# Mutating an antibody Fv against DsrE

The target was the sulfur reduction protein DsrE from Thermoplasmatales.

Target sequence: MKVVIQVSEKEKIPMGNIVGTHIAVLKDVETVEVVFLESAIIATTHEDMIKPLLEDKKIIVMACRTSMEMNNIKETDLVKGVSATPMGGFIEIVRRQQEGWYYIHV

Starting Fv, with VH and VL each numbered sequentially: VH: EVQLVESGGGLVQPGGSLRLSCAASGFNVGLYEMHWVRQAPGKGLEWVGALYGIDKAYYNSNLKSRFTISRDTSKNTVYLQMNSLRAEDTAVYYCARINTDLPGNSLGYWGQGTLVTVSS VL: DIQMTQSPSSLSASVGDRVTITCRASESISHLLSWYQQKPGKAPKLLIYNADYLESGVPSRFSGSGSGTDFTLTISSLQPEDFATYYCKQSGDYVWTFGQGTKVEIK

The predicted pose of the binder on its target:
């Protein structure tokens, strides 16, 4: 089972870490992807805000490319282990659901 | 299964034009970043460009004026239009897709390549 | 465009040797570097992504290191199947560039 988690609000960053890590503990979960968008994009440049996600090998951390552009965040500003979405963050979420991933909005 | 198959290569005269095709299966080309990479005989890899969205593309600055990348989602196909061809454009042209399961924007899926020869 | 300078351009080595290949970027690309292996007549194959993360199915004798501008690919004990050409590639900007390649040959 694979799960994609949307975190769009800055105040939801702590819950995004909790939900991501707790779902990753489940034995039937193969991969968890956490996508930070909108005001939550600041998490992707501050390691201390997302360290639990970065330390779990089941977890992929993604930064919405559109939100990065709107906030003048370059790919080289991202914390190591975070990737920019290939296109936009909502397109990323649609793509994962088309691949059969489960969706959670935090 | 992801597959990429390039076609449209061949012999072309200097100054001519050629359009390469990359037929994709196993995914929707409209939802993925698609790249072209070329390799002249006996030489290294050279990035040609990438298509990020419907109308957003970036190119190797030396090729930008002559090469255009596009896609037709109804045919699940990506194109490389090459104009004003020169002898130095002789190469195998690869179509590639990013690996979306890995951080760091890596090219995980490659076609077999198609040869373009620019010669009088 | 960000220039990638790869060295050496070629090297000769024996089975069992430790091989080191370097790439230098003209400006900081943070950790956004990948390494590819290519054998004659074949498309490139991804080995290392994000500077030091090993792709699935790649033998553990391969490792990557570095950040910023200086990066290294290491093969700890060269095997017969490792004779190939190796390329680094930066993705620190929308315009990507490969290093010139390093051909690893039998001594």
């Amino acid at each position: 089972m694979k799960v994609v988690i949307q975190v769009s609000e800055k105040e939801k960053i702590p819950m995004g870490n909790i939900v991501g890590t707790h779902i990753a503990v489940l034995k039937d979960v193969e991969t968890v992807e956490v996508v930070f968008l909108e005001s939550a994009i600041i998490a992707t440049t501050h390691e201390d805000m997302i360290k639990p996600l970065l330390e779990d090998k089941k977890i992929i951390v993604m930064a919405c490319r559109t939100s990065m552009e709107m906030n003048n965040i370059k790919e080289t500003d991202l914390v190591k282990g975070v990737s920019a979405t290939p296109m936009g963050g909502f397109i990323e979420i649609v793509r994962r659901q088309q691949e059969g991933w489960y969706y959670i909005h935090v | 299964e992801v597959q990429l198959v390039e076609s449209g290569g061949g012999l072309v005269q200097p100054g001519g034009s050629l359009r390469l095709s990359c037929a994709a299966s196993g995914f929707n080309v409209g939802l993925y970043e698609m790249h072209w990479v070329r390799q002249a005989p006996g030489k290294g890899l050279e990035w040609v460009g990438a298509l990020y969205g419907i109308d957003k593309a970036y190119y190797n600055s030396n090729l930008k004026s002559r090469f255009t990348i596009s896609r037709d989602t109804s045919k699940n196909t990506v194109y490389l239009q090459m104009n004003s061809l020169r002898a130095e454009d002789t190469a195998v042209y690869y179509c590639a897709r990013i690996n979306t399961d890995l951080p760091g924007n890596s090219l995980g899926y490659w076609g077999q390549g198609t040869l373009v020869t620019v010669s009088s | 465009d960000i220039q990638m300078t790869q060295s050496p351009s070629s090297l000769s080595a024996s089975v069992g040797d430790r091989v080191t290949i370097t790439c230098r970027a003209s400006e900081s690309i943070s950790h956004l570097l990948s390494w590819y292996q290519q054998k004659p007549g074949k498309a490139p194959k991804l080995l290392i992504y994000n500077a030091d993360y090993l792709e699935s199915g790649v033998p553990s004798r391969f490792s990557g290191s570095g950040s910023g501008t200086d990066f290294t690919l290491t093969i700890s004990s060269l095997q017969p199947e490792d004779f190939a050409t190796y390329y680094c590639k930066q993705s620190g900007d929308y315009v990507w560039t490969f290093g010139q390649g390093t051909k690893v040959e039998i001594k």

All the structures and binding effects described here came from computational prediction, not from laboratory measurement.

## VL H31S

We begin with VL H31S, which left predicted affinity essentially unchanged. The histidine, in CDR-L1, had rested against target K80, and the much smaller serine did too. The ring was apparently dispensable, but with nothing gained, the starting design remained the current lead.

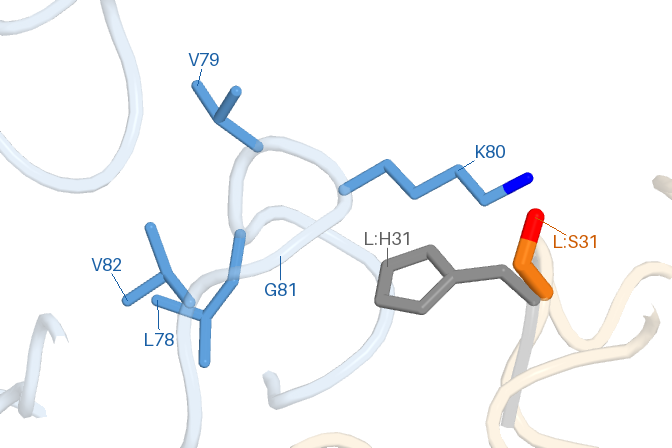
VL H31S beside target residues L78 to V82, with the old side chain gray, the new one orange and the target blue. Dashes in these pictures mark polar contacts in a single prediction; the text follows the consensus of the predictions, so the two can differ.

## VH Y52L + VL I29H + VL S91Y

With VH Y52L + VL I29H + VL S91Y, predicted binding was far weaker. The original residues had only grazed the target: VH Y52 at R65 and P86, VL I29 at T76, and VL S91 at E75. The mutant could not be placed reliably on DsrE, so there were no new contacts to interpret, and no single mutation could be blamed.

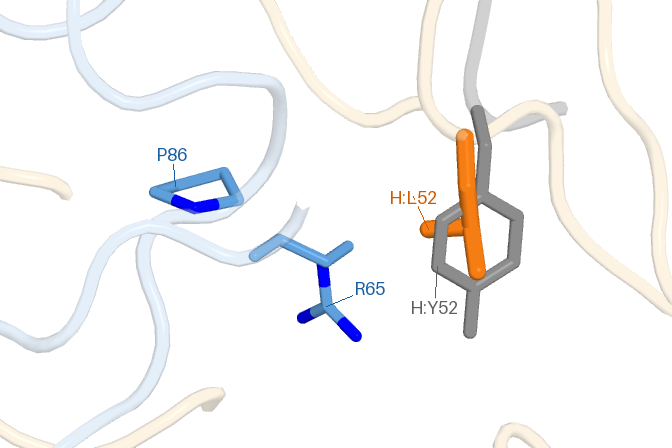
VH Y52L with target R65 and P86.

## VL L32N

VL L32N was predicted to bind worse. This CDR-L1 leucine had lain against target E75 and T76, whereas asparagine hardly reached them. VH E33 picked up a contact with target P86, evidently too little to compensate. Even polar residues offer carbon surface, and leucine probably covered it better than a short amide could.

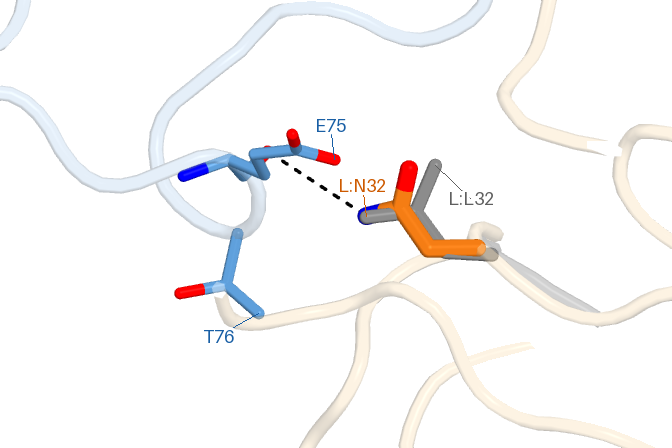
VL L32N with target E75 and T76.

## VH Y52E + VH G104A + VL Y94L

Predicted affinity fell sharply for VH Y52E + VH G104A + VL Y94L, which had no dependable binding pose. Beyond the light touch of VH Y52, the backbone of VH G104 had hydrogen-bonded to target S83, while VL Y94 had leaned on R65 and hydrogen-bonded to E69. Leucine lacks tyrosine's hydroxyl, and alanine restricts a backbone more than glycine. Either might have mattered, but their effects were not separated.

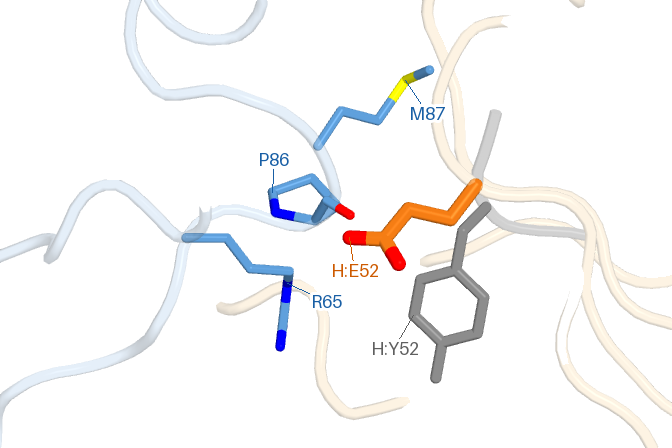
VH Y52E with target R65, P86 and M87.

## VH Y32D

For VH Y32D, the predicted effect was positive. The CDR-H1 tyrosine had packed against target R95 and hydrogen-bonded to E99, while aspartate merely brushed M87 and R95. So where was the gain? The neighbors offered a clue: VH N28 now hydrogen-bonded to target Q98, VH L31 met I91, and VH E33 formed a salt bridge with R65. Removing the ring may have let the loop settle, with a negative charge suiting the nearby arginine. This mutant became the current lead.

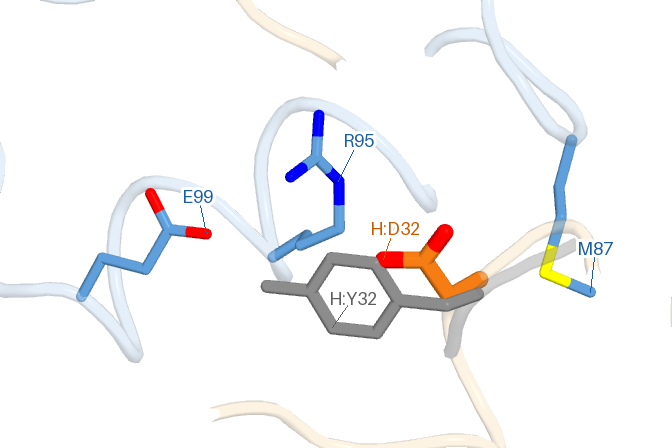
VH Y32D with target M87, R95 and E99.

## VH P103I

VH P103I made predicted binding weaker. Both proline and isoleucine sat against target G81, so the contacts did not explain the loss. Proline's rigidity may have helped shape CDR-H3.

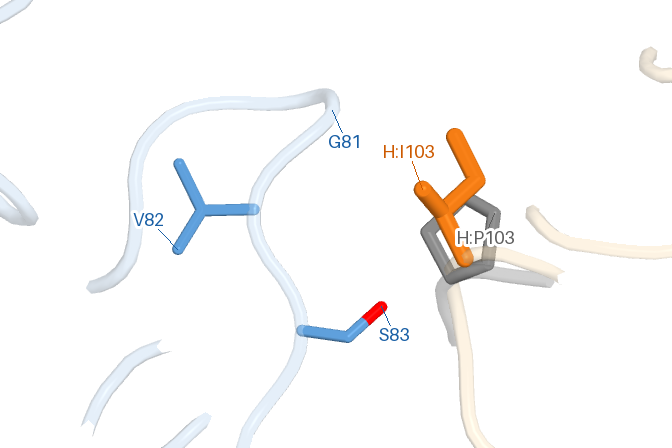
VH P103I with target G81, V82 and S83.

## VH E33Q

Predicted affinity rose with VH E33Q. The CDR-H1 glutamate had formed a salt bridge with target R65 and packed against P86. Glutamine gave up the bridge, kept the packing and added a hydrogen bond to the P86 backbone. An amide can donate to a backbone carbonyl, which a charged carboxylate cannot, and it costs less to take out of water. That plausibly made the trade worthwhile. The current lead now carried VH Y32D + VH E33Q.

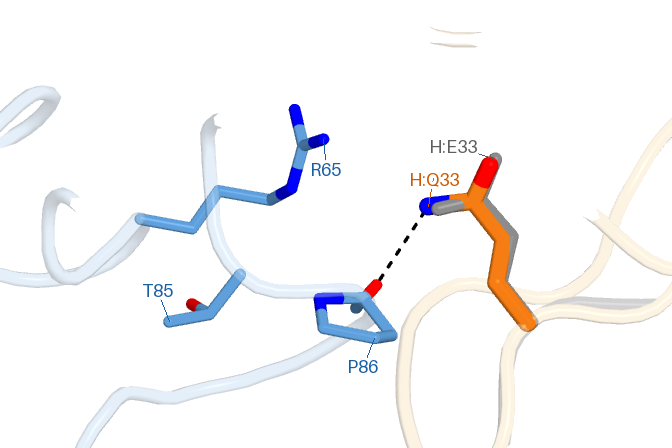
VH E33Q with target R65, T85 and P86.

## VH P103V + VL H31S + VL D52N

The mutant VH P103V + VL H31S + VL D52N was predicted to bind much worse. VH residue 103 shifted from target G81 to S83, VL residue 31 scarcely reached K80, and neutralizing VL D52 in CDR-L2 removed its salt bridge to that lysine. Further away, VH N28, D101 and G104 lost their bonds to target Q98, R96 and S83, respectively. Since VL H31S alone had been harmless earlier, the other two mutations were likelier causes.

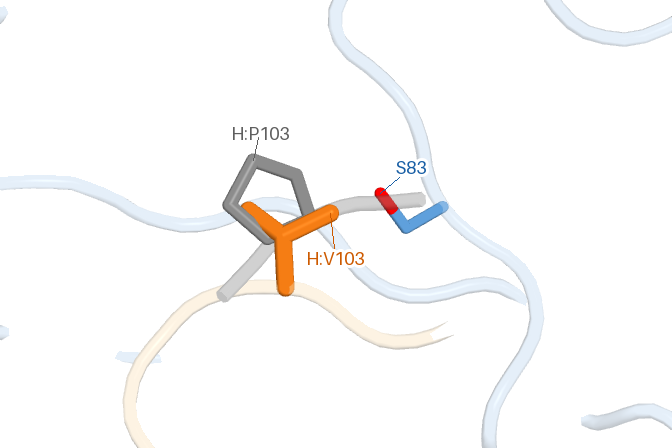
VH P103V with target S83, the old binder superimposed on the new pose.

## VL D52E

The predicted effect of VL D52E was negative. Glutamate kept the aspartate's salt bridge with target K80, so the contacts gave no clear reason. Perhaps the longer, more flexible side chain paid more to hold the same partner.

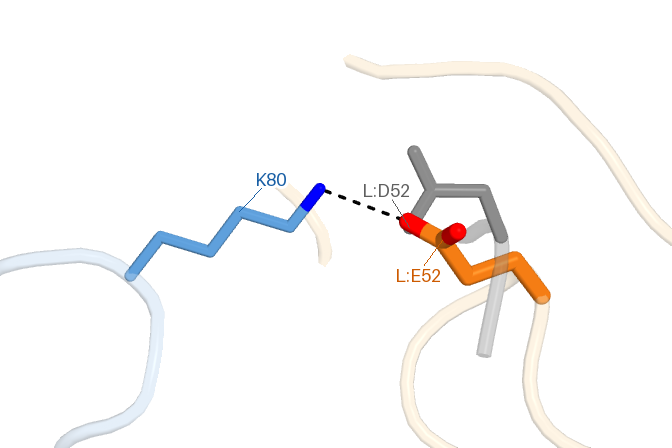
VL D52E with target K80.

## VH N105I + VL S30T + VL D52N

VH N105I + VL S30T + VL D52N brought a large fall in predicted affinity. In CDR-H3, the asparagine's hydrogen bond to target E75 gave way to faint isoleucine contacts with R65 and E75. VL residue 30 stayed against T76. Meanwhile, target K80 lost both its salt bridge to VL D52 and its packing with VL Y53. The missing polar bonds were plausible causes, though neither was tested alone.

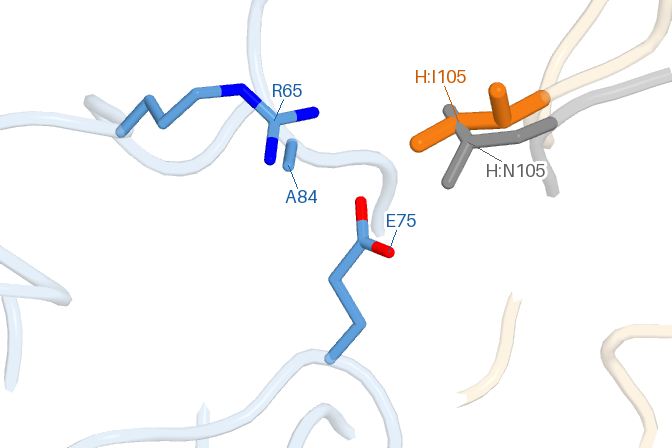
VH N105I with target R65, E75 and A84.

## VL S28T

After VL S28T, predicted binding was about the same. Serine and threonine both just skimmed target T76, so an extra methyl at this edge of CDR-L1 seemed to matter little. The mutation was not kept.

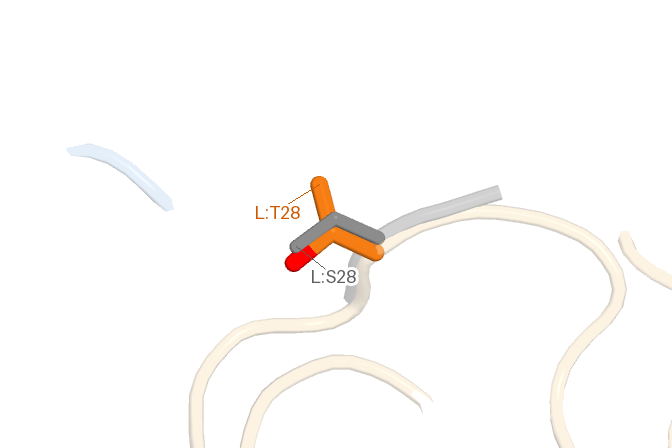
VL S28T, with no target residue near enough to be drawn.

## VH K56Y

VH K56Y was predicted to bind worse. The CDR-H2 lysine had formed a salt bridge with target E69, and tyrosine found no lasting contact in its place. This acidic spot appeared to favor a long, positively charged partner.

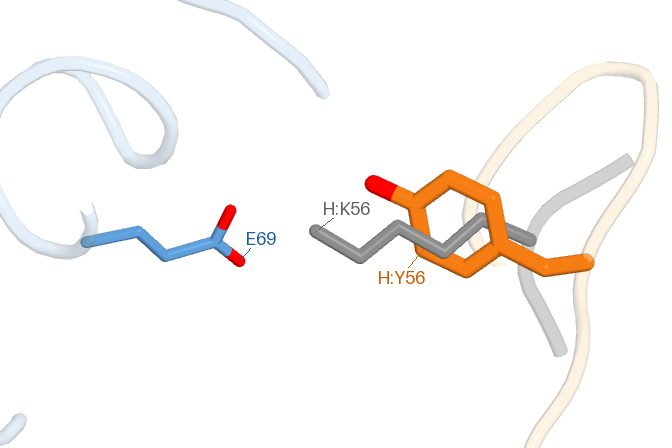
VH K56Y with target E69.

## VH G53W

Predicted affinity fell with VH G53W. The CDR-H2 glycine had barely met target M87, whereas tryptophan spread across R65, E69 and M87. But the salt bridge between VH K56 and target E69 disappeared. As with the previous mutant, losing that pair probably hurt, and the added packing did not make up for it.

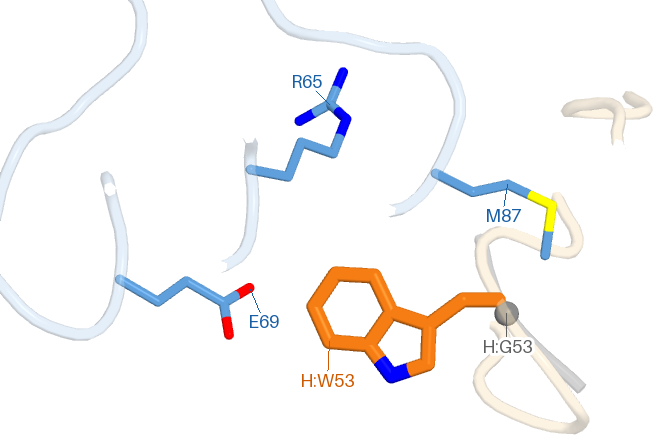
VH G53W with target R65, E69 and M87.

## VH Y52H + VH L102E + VL H31Y

Predicted binding was weaker for VH Y52H + VH L102E + VL H31Y. The new VL tyrosine hydrogen-bonded to the backbone of target L78 and V79 and packed against V79 and K80. However, VH Y52, which had by then been resting on R65, became a histidine that only grazed R65 and M87. VH residue 102 lost its backbone hydrogen bond to S83, and VH P103 left G81. The VH losses may have outweighed the VL gains.

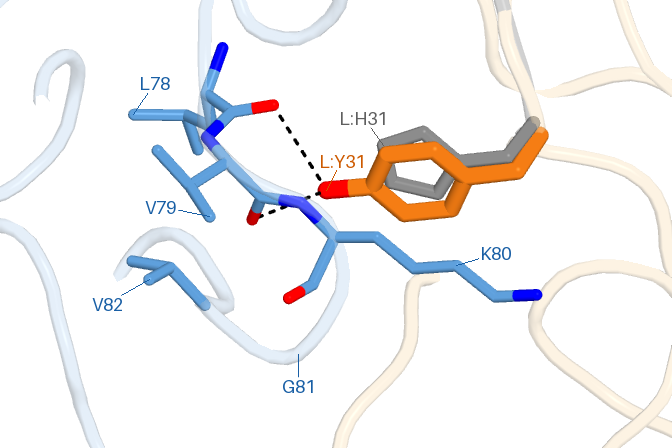
VL H31Y with target residues L78 to V82.

## VH I54P + VL H31S + VL S91N

With VH I54P + VL H31S + VL S91N, predicted affinity rose. VH residue 54 gave up a marginal contact with target M87, VL residue 31 stayed against K80, and VL residue 91 still only brushed E75. The new contact lay elsewhere, a hydrogen bond from VH N105 to the backbone of target A84. Subtle loop adjustments might have been responsible, but no individual mutation could take the credit. All three entered the current lead.

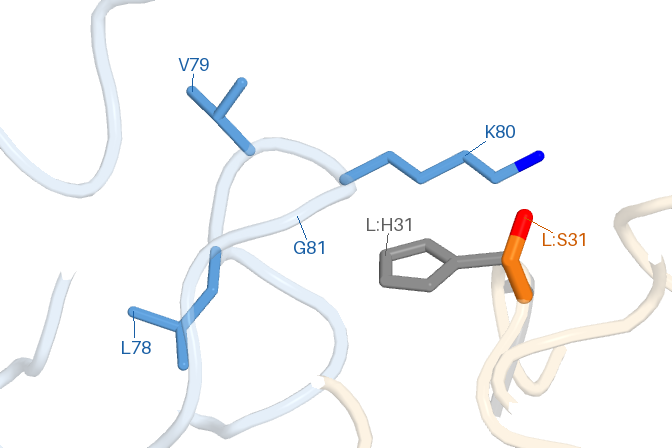
VL H31S with target residues L78 to G81.

## What the predictions favored against DsrE

The best design combined VH Y32D + VH E33Q + VH I54P + VL H31S + VL S91N. It had a confidently modelled interface and was predicted to bind far better than the starting Fv.

Final sequence: VH: EVQLVESGGGLVQPGGSLRLSCAASGFNVGLDQMHWVRQAPGKGLEWVGALYGPDKAYYNSNLKSRFTISRDTSKNTVYLQMNSLRAEDTAVYYCARINTDLPGNSLGYWGQGTLVTVSS VL: DIQMTQSPSSLSASVGDRVTITCRASESISSLLSWYQQKPGKAPKLLIYNADYLESGVPSRFSGSGSGTDFTLTISSLQPEDFATYYCKQNGDYVWTFGQGTKVEIK

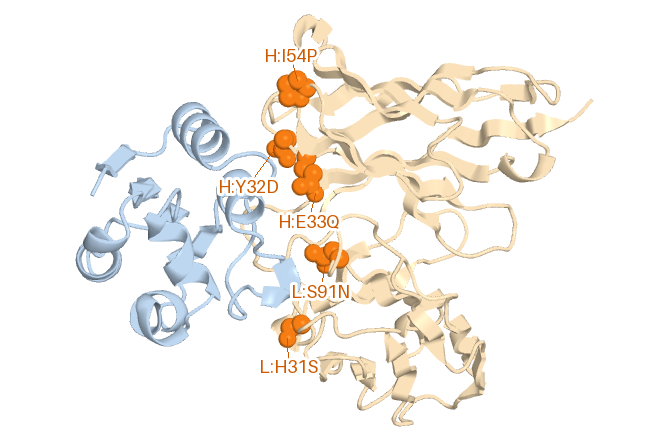
The final complex, with the target pale blue, the binder pale orange and side chains differing from the start as orange spheres.

So what did this target want? The predictions favored well-placed complementary charges: VH K56 opposite target E69, and aspartates at VL 52 for K80, VH 101 for R96 and VH 32 for R95. That last pair formed a salt bridge in the final model, although VH R97 also lay close to the like-charged R95.

Along the target loop from G81 to P86, they favored hydrogen bonding, with a neutral glutamine at VH 33 for the P86 backbone, VH N105 for the A84 backbone and the VH G104 backbone for S83. Nonpolar packing came from VH P103 at G81, VH I98 at P86, VH L31 at I91 and R95, and VL L32 at E75 and T76. Tyrosines remained at VH 52 against R65 and VL 94 against E69, though their replacements were tried only in combinations.

VL 28 and VL 31 tolerated small hydroxyl side chains. The predictions argued against lengthening or neutralizing VL D52, making VL L32 polar, replacing VH P103, or putting bulky aromatics into CDR-H2 at the expense of the salt bridge to target E69.